User: The target is the UPF0728 protein C10orf53 homolog from Gnathostomata.

Target sequence: MPQAALVTIRYGPYESCGVVDHRTSRLQGLQAMLEANGHHCILEQFLDWNMVEIIVKGESVFTCKITDLDFGGDGKLDPICKAAVKAVNDAY

Starting antibody Fv: VH: EVQLVQSGAEVKKPGSSVKVSCKASGGNFRRSLVSWVRQAPGQGLEWMGGIVVILDPTNYAQKFQGRVTITADESTSTAYMELSSLRSEDTAVYYCARRAVTPEEPAEYSWGQGTLVTVSS VL: NFMLTQPHSVSESPGKTVTISCTRSSGKIRSHLVYWYQQRPGSAPTTVIYQGIERASGVPDRFSGSIDSSSNSASLTISGLKTEDEADYYCQSSDNNIINMVFGGGTKLTVL

In silico complex, binder last:
Amino acid sequence: MPQAALVTIRYGPYESCGVVDHRTSRLQGLQAMLEANGHHCILEQFLDWNMVEIIVKGESVFTCKITDLDFGGDGKLDPICKAAVKAVNDAY
Amino acid sequence: EVQLVQSGAEVKKPGSSVKVSCKASGGNFRRSLVSWVRQAPGQGLEWMGGIVVILDPTNYAQKFQGRVTITADESTSTAYMELSSLRSEDTAVYYCARRAVTPEEPAEYSWGQGTLVTVSS
Amino acid sequence: NFMLTQPHSVSESPGKTVTISCTRSSGKIRSHLVYWYQQRPGSAPTTVIYQGIERASGVPDRFSGSIDSSSNSASLTISGLKTEDEADYYCQSSDNNIINMVFGGGTKLTVL
């Protein structure tokens, strides 16, 4: 049974409409799915372009490209968000 | 603007313990990472450990593991560092430092004024 | 485990520019955000740069931070040096656990 965890979502900048910047709109579904599973998410920028890395208790448990995540929403139909939640839960 | 006010200086004997407090005002204390850093006379900054107030996860520098305990009290917006089995080489100024762990606040560290702990027989 | 290496001291004349380096021994410097702290004698540290390149509140724009991936280093640059800039400067970074802090050894800046 998974316990509540403090989950760190590290994210890099990505290009949109010619501008490279740190943006959180593509992380919304991932945050929603993790929080729906009882976890507390914190967001931490890093400089690795396009990358998302999920850290639980100091360990990297999942990575993906931020541009592969669905824009907005609750993440329930996003297979990457489902895989991320499983990885966090399995890192118990 | 986040301000951190630490408890006053202490003089301790070897073998005893000290507990230093760090009261925060401003910012969101629940969404804070509070770190404890010491500085022996004439030396650099040495990290001791820290706590994220959400769910209270902690980590400690290996050098202090087993002797240091870091806690937080949300009701008073206060973090604590307790160092046990004091030795003369623990004589230092002890600082707390805090940053936000949410993108809604700037992640810059604010520093407390420091607490001198002198360990002497 | 990793280390951050800073020069022990640097000096420069008022009005000039100085750069203080901070080299990370392992892991990519760009993957873990670098902070810079100023500590004047007898005082607590204050934050100058956070998240690699952002100036802290109240810090003049003559202070800037930068990252050089090829040398795996961060730099603090201070232009238009003033005598009040004379202080110790520390870089700091972390690893995958954001609670962790690793400090450089510190750099004493002397303004001649």

All structures and outcomes here are computed predictions, untested by experiment.

The first step is VH I54->W, numbering sequentially along each chain. What happens?

Advisor: VH I54, in CDR-H2, rests against target L6 and H40. With tryptophan the modelled interface deteriorates, and no reliable pose emerges. The large ring probably fits poorly here. The starting design remains the current lead.

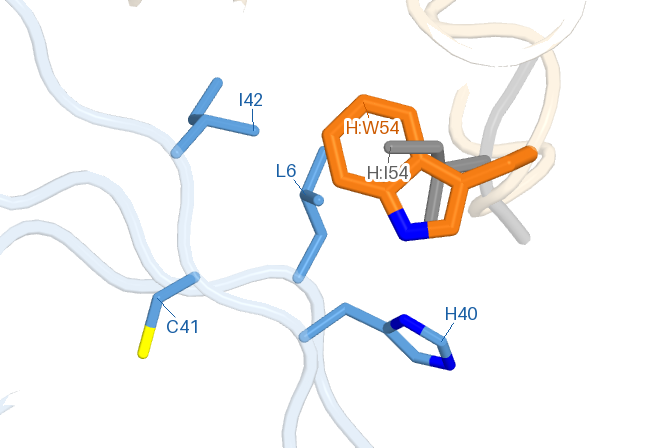
VH I54->W overlaid on the earlier pose, with the old side chain gray, the new one orange and target L6, H40, C41 and I42 blue. These views use one predicted model apiece and draw its polar contacts as dashes; only those that persist from model to model count as bonds in the text.

User: What about VL H32->D?

Advisor: VL H32, in CDR-L1, hydrogen-bonds to target R10. The variant is predicted to bind far more weakly and cannot be placed with confidence. Aspartate looks like a natural partner for arginine, but it may be too short, or be repelled by nearby target E44.

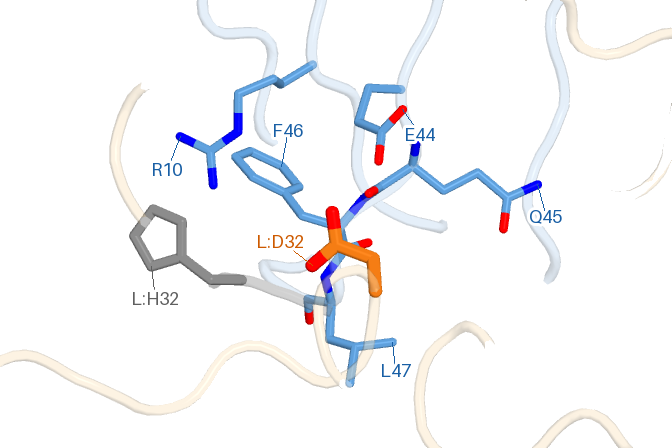
VL H32->D overlaid on the earlier pose, with target R10, E44, Q45, F46 and L47.

User: How does VH R99->T fare?

Advisor: VH R99, in CDR-H3, forms a salt bridge with target E44. The modelled interface deteriorates sharply, leaving no dependable pose. Threonine is short and neutral, so it likely offers that acidic residue neither reach nor complementary charge.

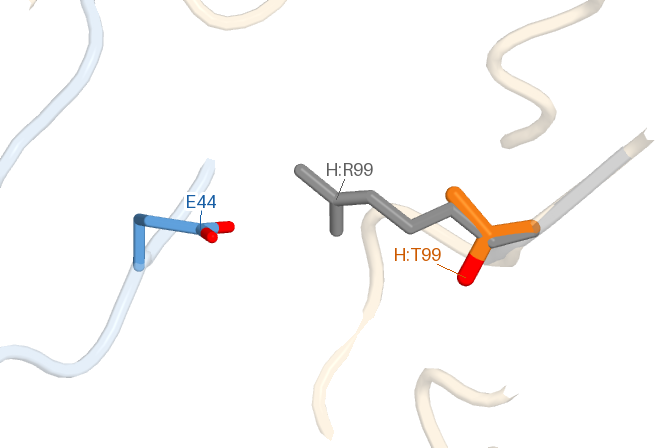
VH R99->T overlaid on the earlier pose, with target E44.

User: And VL L33->V?

Advisor: VL L33, in CDR-L1, lies against target Q45. Predicted binding is weaker, and the variant's placement is uncertain. Valine is still hydrophobic, but it is shorter and branches nearer the backbone, so it may not reach the same surface.

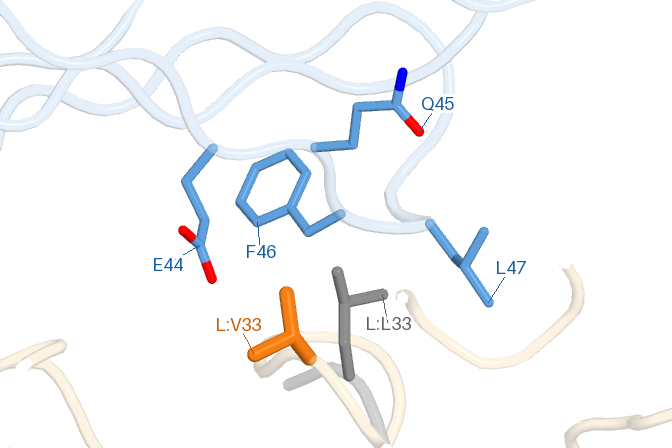
VL L33->V, with target E44, Q45, F46 and L47.

User: What does VH V52->W do?

Advisor: VH V52, in CDR-H2, touches target L6. This design is expected to bind much more weakly than the current lead. There is no trustworthy pose to inspect, but tryptophan plausibly crowds a hydrophobic contact where valine fits.

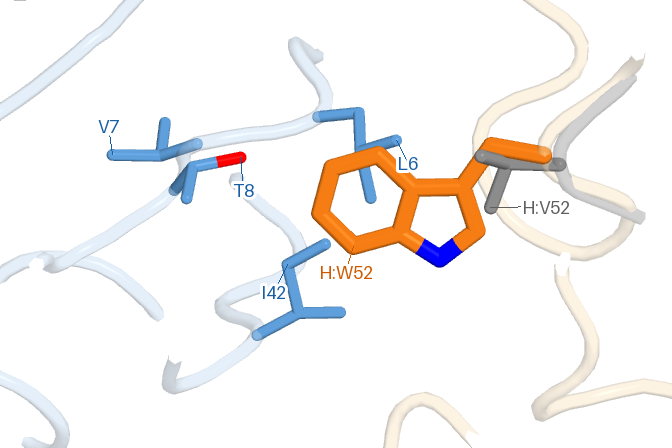
VH V52->W overlaid on the earlier pose, with target L6, V7, T8 and I42.

User: What comes of VH P103->D?

Advisor: VH P103, in CDR-H3, sits against target L43. The modelled interface improves greatly, and this variant becomes the current lead. VH D103 keeps the contact with target L43 while touching and hydrogen-bonding to target T24. Elsewhere, VH V101 gains a backbone-to-backbone hydrogen bond with target L43, VL Q51 meets target Q45, and VL I67 meets target L47. Aspartate supplies a hydrogen-bond acceptor, and removing proline's rigid ring may also let the loop settle along the target strand.

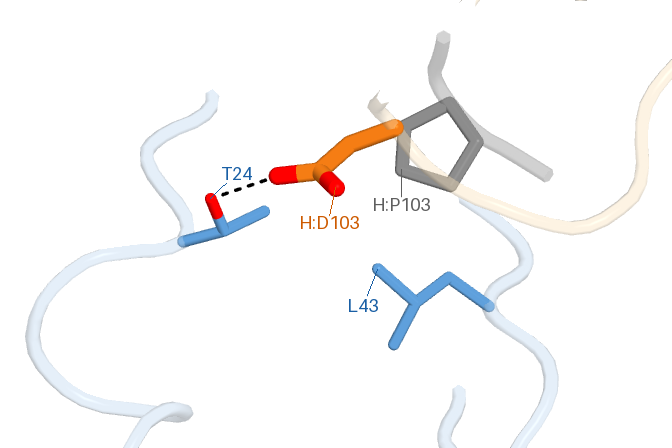
VH P103->D, with target T24 and L43.

User: And VH D103->R at the same position?

Advisor: VH D103 hydrogen-bonds to target T24 and contacts target L43. Arginine makes predicted binding far weaker, with no convincing pose. It is longer, oppositely charged and a hydrogen-bond donor, so it probably cannot take over aspartate's role. The current lead keeps VH D103.

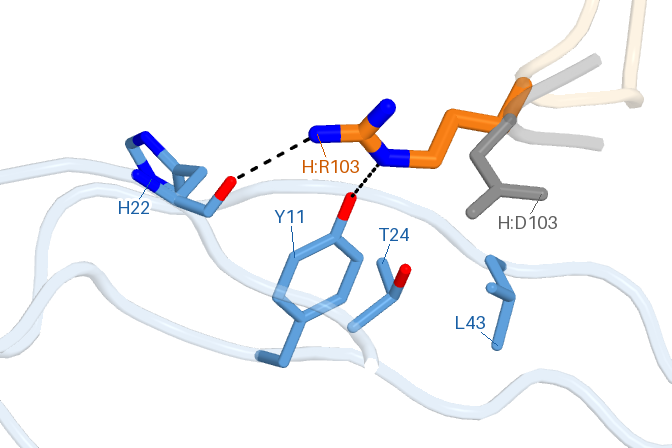
VH D103->R, with target Y11, H22, T24 and L43.

User: How about VL Q51->T?

Advisor: VL Q51, in CDR-L2, leans on target Q45 in the current lead. The modelled interface deteriorates badly, and the new contacts cannot be read reliably. Threonine may be too short to span the gap that glutamine covers.

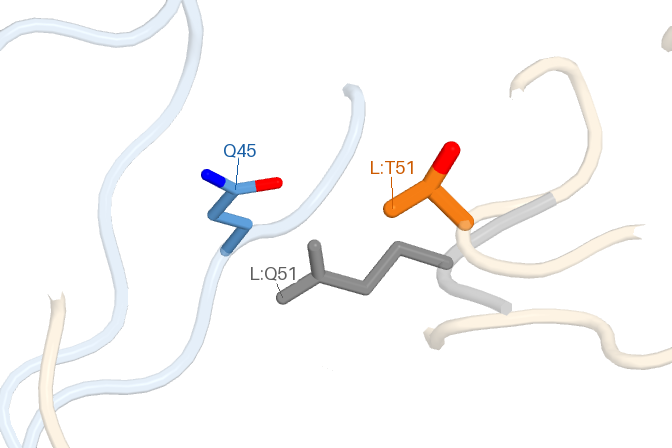
VL Q51->T, with target Q45.

User: What is the prediction for VL H32->E?

Advisor: VL H32 still hydrogen-bonds to target R10. With glutamate the antibody is predicted to bind far more weakly, and it has no settled pose. Both acids now fare poorly, which suggests that negative charge or loss of the ring matters more than aspartate's short reach.

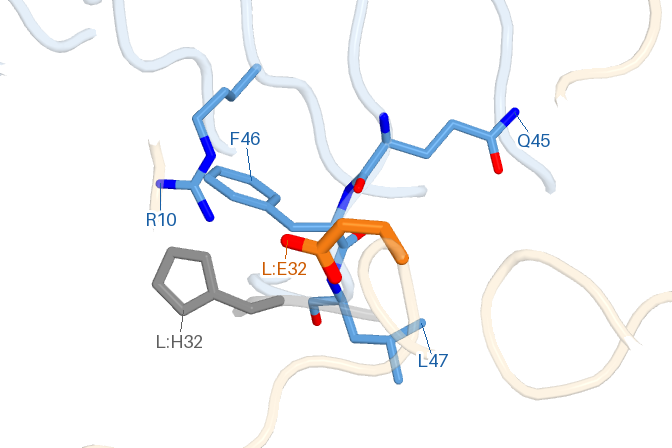
VL H32->E overlaid on the earlier pose, with target R10, Q45, F46 and L47.

User: What happens with VH R99->Y?

Advisor: VH R99 pairs with target E44. Tyrosine brings a large deterioration in the modelled interface and leaves the pose in doubt. It is bigger than threonine but also neutral, so bulk and a hydroxyl apparently cannot replace positive charge.

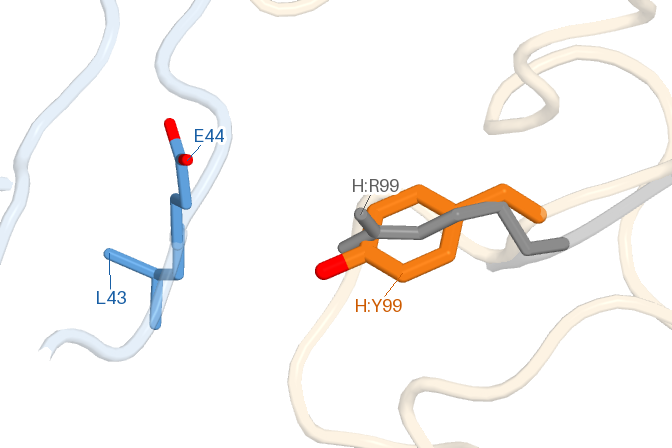
VH R99->Y, with target L43 and E44.

User: And VL I29->V?

Advisor: VL I29, in CDR-L1, makes no consistent contact with the target. The variant is predicted to bind more tightly, so the edit joins VH D103 in the current lead. Valine makes no consistent contact either, so contacts do not explain the gain. An effect on the loop's shape is one possibility.

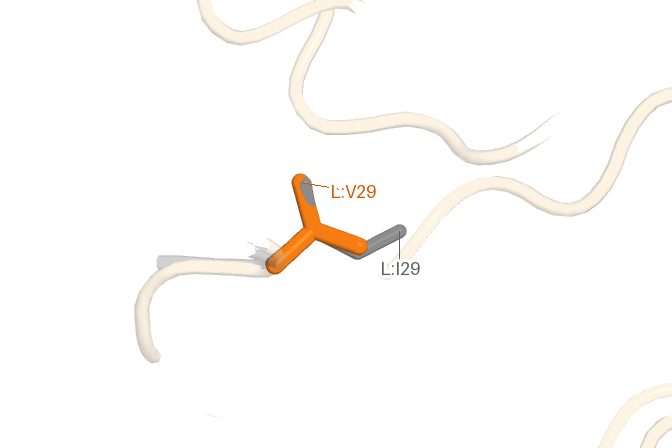
VL I29->V, with no target residue near enough to draw.

User: What does VH L55->A change?

Advisor: VH L55, in CDR-H2, touches target A5, L6 and H40. The modelled interface improves, and the edit is carried into the current lead. Alanine retains target L6 and H40 but gives up A5. Meanwhile VH I54 loses target L6, and VL N96 gains a hydrogen bond to the backbone of target G58. The smaller side chain may let the antibody seat itself a little differently.

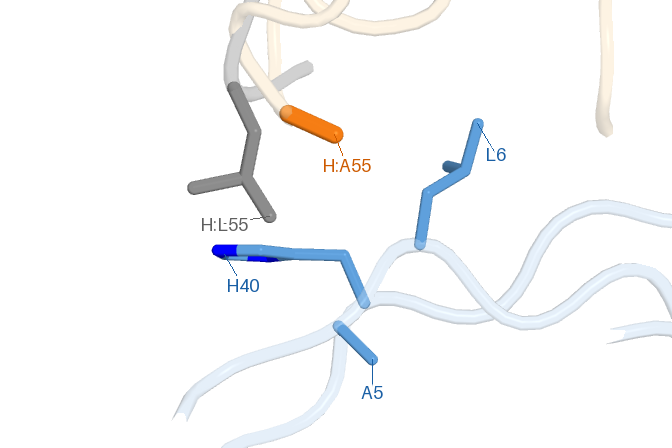
VH L55->A, with target A5, L6 and H40.

User: How does VH R99->H compare?

Advisor: VH R99 retains its salt bridge to target E44 in the current lead. Predicted binding weakens with histidine, which holds no lasting target contact. VH R31 gains a hydrogen bond to the backbone of target C41, and VL S31 gains one to target R10, while VL N96 loses its bond to target G58. Shorter and mostly uncharged, histidine probably complements the acid poorly.

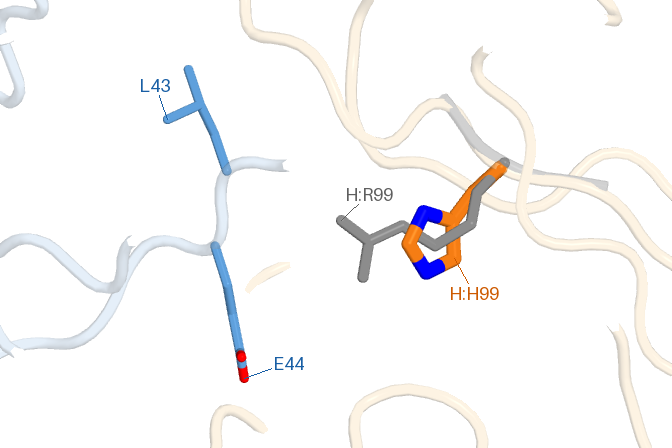
VH R99->H, with target L43 and E44.

User: What about a step with VL N96->T?

Advisor: VL N96, in CDR-L3, contacts target I55 and G58 and hydrogen-bonds to the latter's backbone. The modelled interface is about as good as before, so the current lead stands. Threonine keeps that bond and the contact with target I55. VL S31 gains a hydrogen bond to target R10, and VH A55 loses target L6. Either small polar residue seems able to serve here.

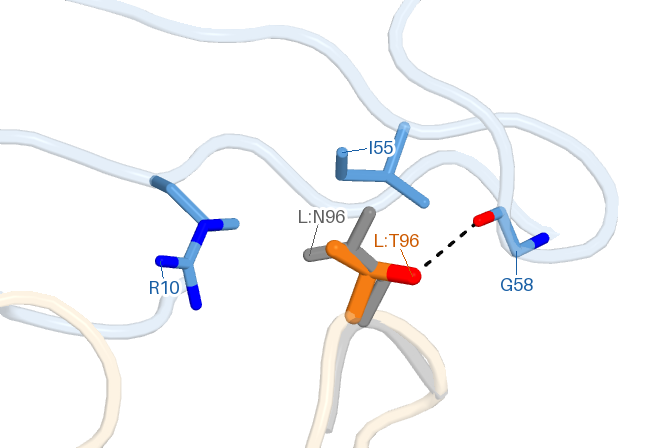
VL N96->T, with target R10, I55 and G58.

User: And VH R99->K?

Advisor: The edit again replaces the arginine paired with target E44. Predicted binding is essentially unchanged, and the current lead keeps arginine. Lysine makes no persistent target contact, VL S31 gains a hydrogen bond to target R10, and VL N96 loses its bond to target G58. Since threonine, tyrosine and histidine all do worse, positive charge near target E44 may matter more than a fixed salt bridge.

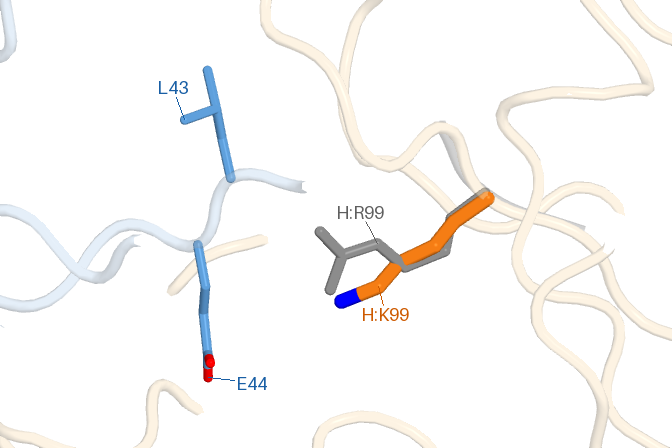
VH R99->K, with target L43 and E44.

User: What follows from VL H32->Q?

Advisor: In the current lead, VL H32 only grazes target R10. The modelled interface deteriorates with this edit. Glutamine also just brushes target R10, and VL I67 picks up a contact with target L47, so the contacts leave the loss unexplained. With a neutral replacement faring poorly as well as both acids, the histidine ring itself may help shape the loop.

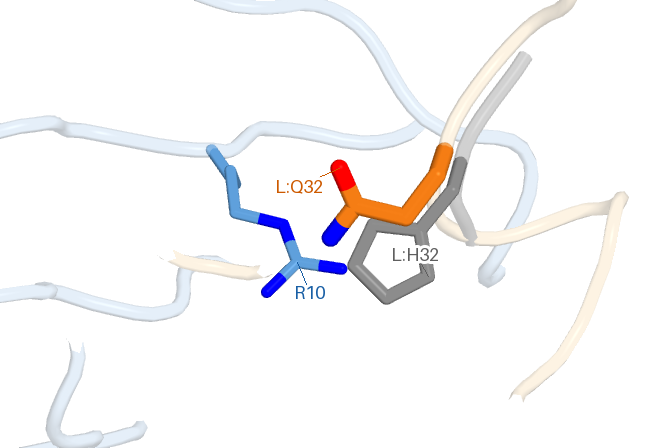
VL H32->Q, with target R10.

User: What does VH P57->M do?

Advisor: VH P57, in CDR-H2, rests on target L6. Predicted binding stays about level, and the current lead is retained. Methionine touches the same leucine, suggesting that either nonpolar side chain can supply this contact.

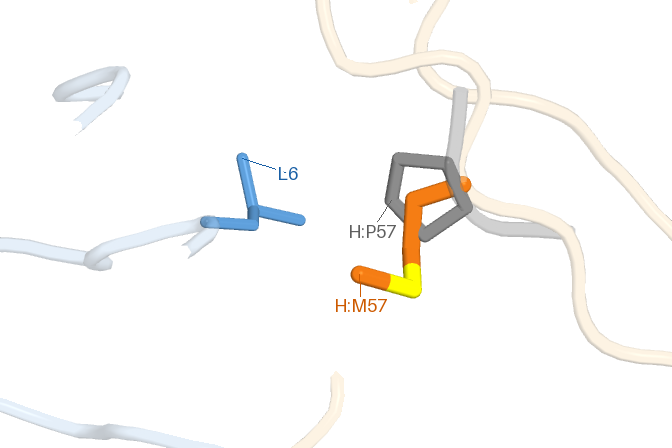
VH P57->M, with target L6.

User: Which design ranks highest overall?

Advisor: It is the current lead, carrying VH P103->D + VL I29->V + VH L55->A. It is predicted to bind far more tightly than the starting design, and its interface is modelled with confidence.

Its sequence is: VH: EVQLVQSGAEVKKPGSSVKVSCKASGGNFRRSLVSWVRQAPGQGLEWMGGIVVIADPTNYAQKFQGRVTITADESTSTAYMELSSLRSEDTAVYYCARRAVTDEEPAEYSWGQGTLVTVSS VL: NFMLTQPHSVSESPGKTVTISCTRSSGKVRSHLVYWYQQRPGSAPTTVIYQGIERASGVPDRFSGSIDSSSNSASLTISGLKTEDEADYYCQSSDNNIINMVFGGGTKLTVL

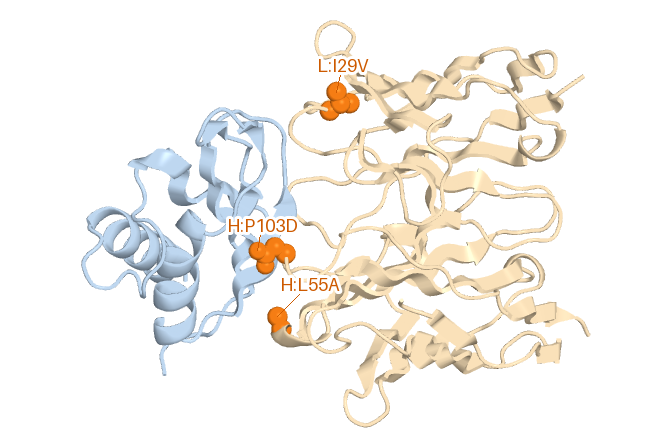
The whole final complex, with the target pale blue, the binder pale orange and the side chains that differ from the start as orange spheres.

User: What does this target want from a binder?

Advisor: The predictions favor a binder that follows the target from I42 to L47. In CDR-H3, VH V101 covers target I42 and pairs its backbone with target L43. The largest gain comes from aspartate at VH 103, a short hydrogen-bond acceptor beside target T24. Near target E44, the favored side chain at VH 99 is positive, either arginine or lysine.

The light chain continues along that stretch. VL I98 lies on target I42 and E44, VL L33 and Q51 meet target Q45, and VL R30 pairs its backbone with target L47. Alongside, the backbone of VL S31 bonds to target R10, and asparagine or threonine at VL 96 bonds to the backbone of target G58. Histidine at VL 32 and valine at VL 29 are favored too, though the contacts do not show why.

Around target L6 and H40, the predictions favor modest nonpolar side chains: VH V52, I54 and A55, with proline or methionine at VH 57.

They disfavor tryptophan at VH 52 or 54, arginine at VH 103, loss of positive charge at VH 99, acids or glutamine at VL 32, and shorter, branched replacements at VL 33 and 51.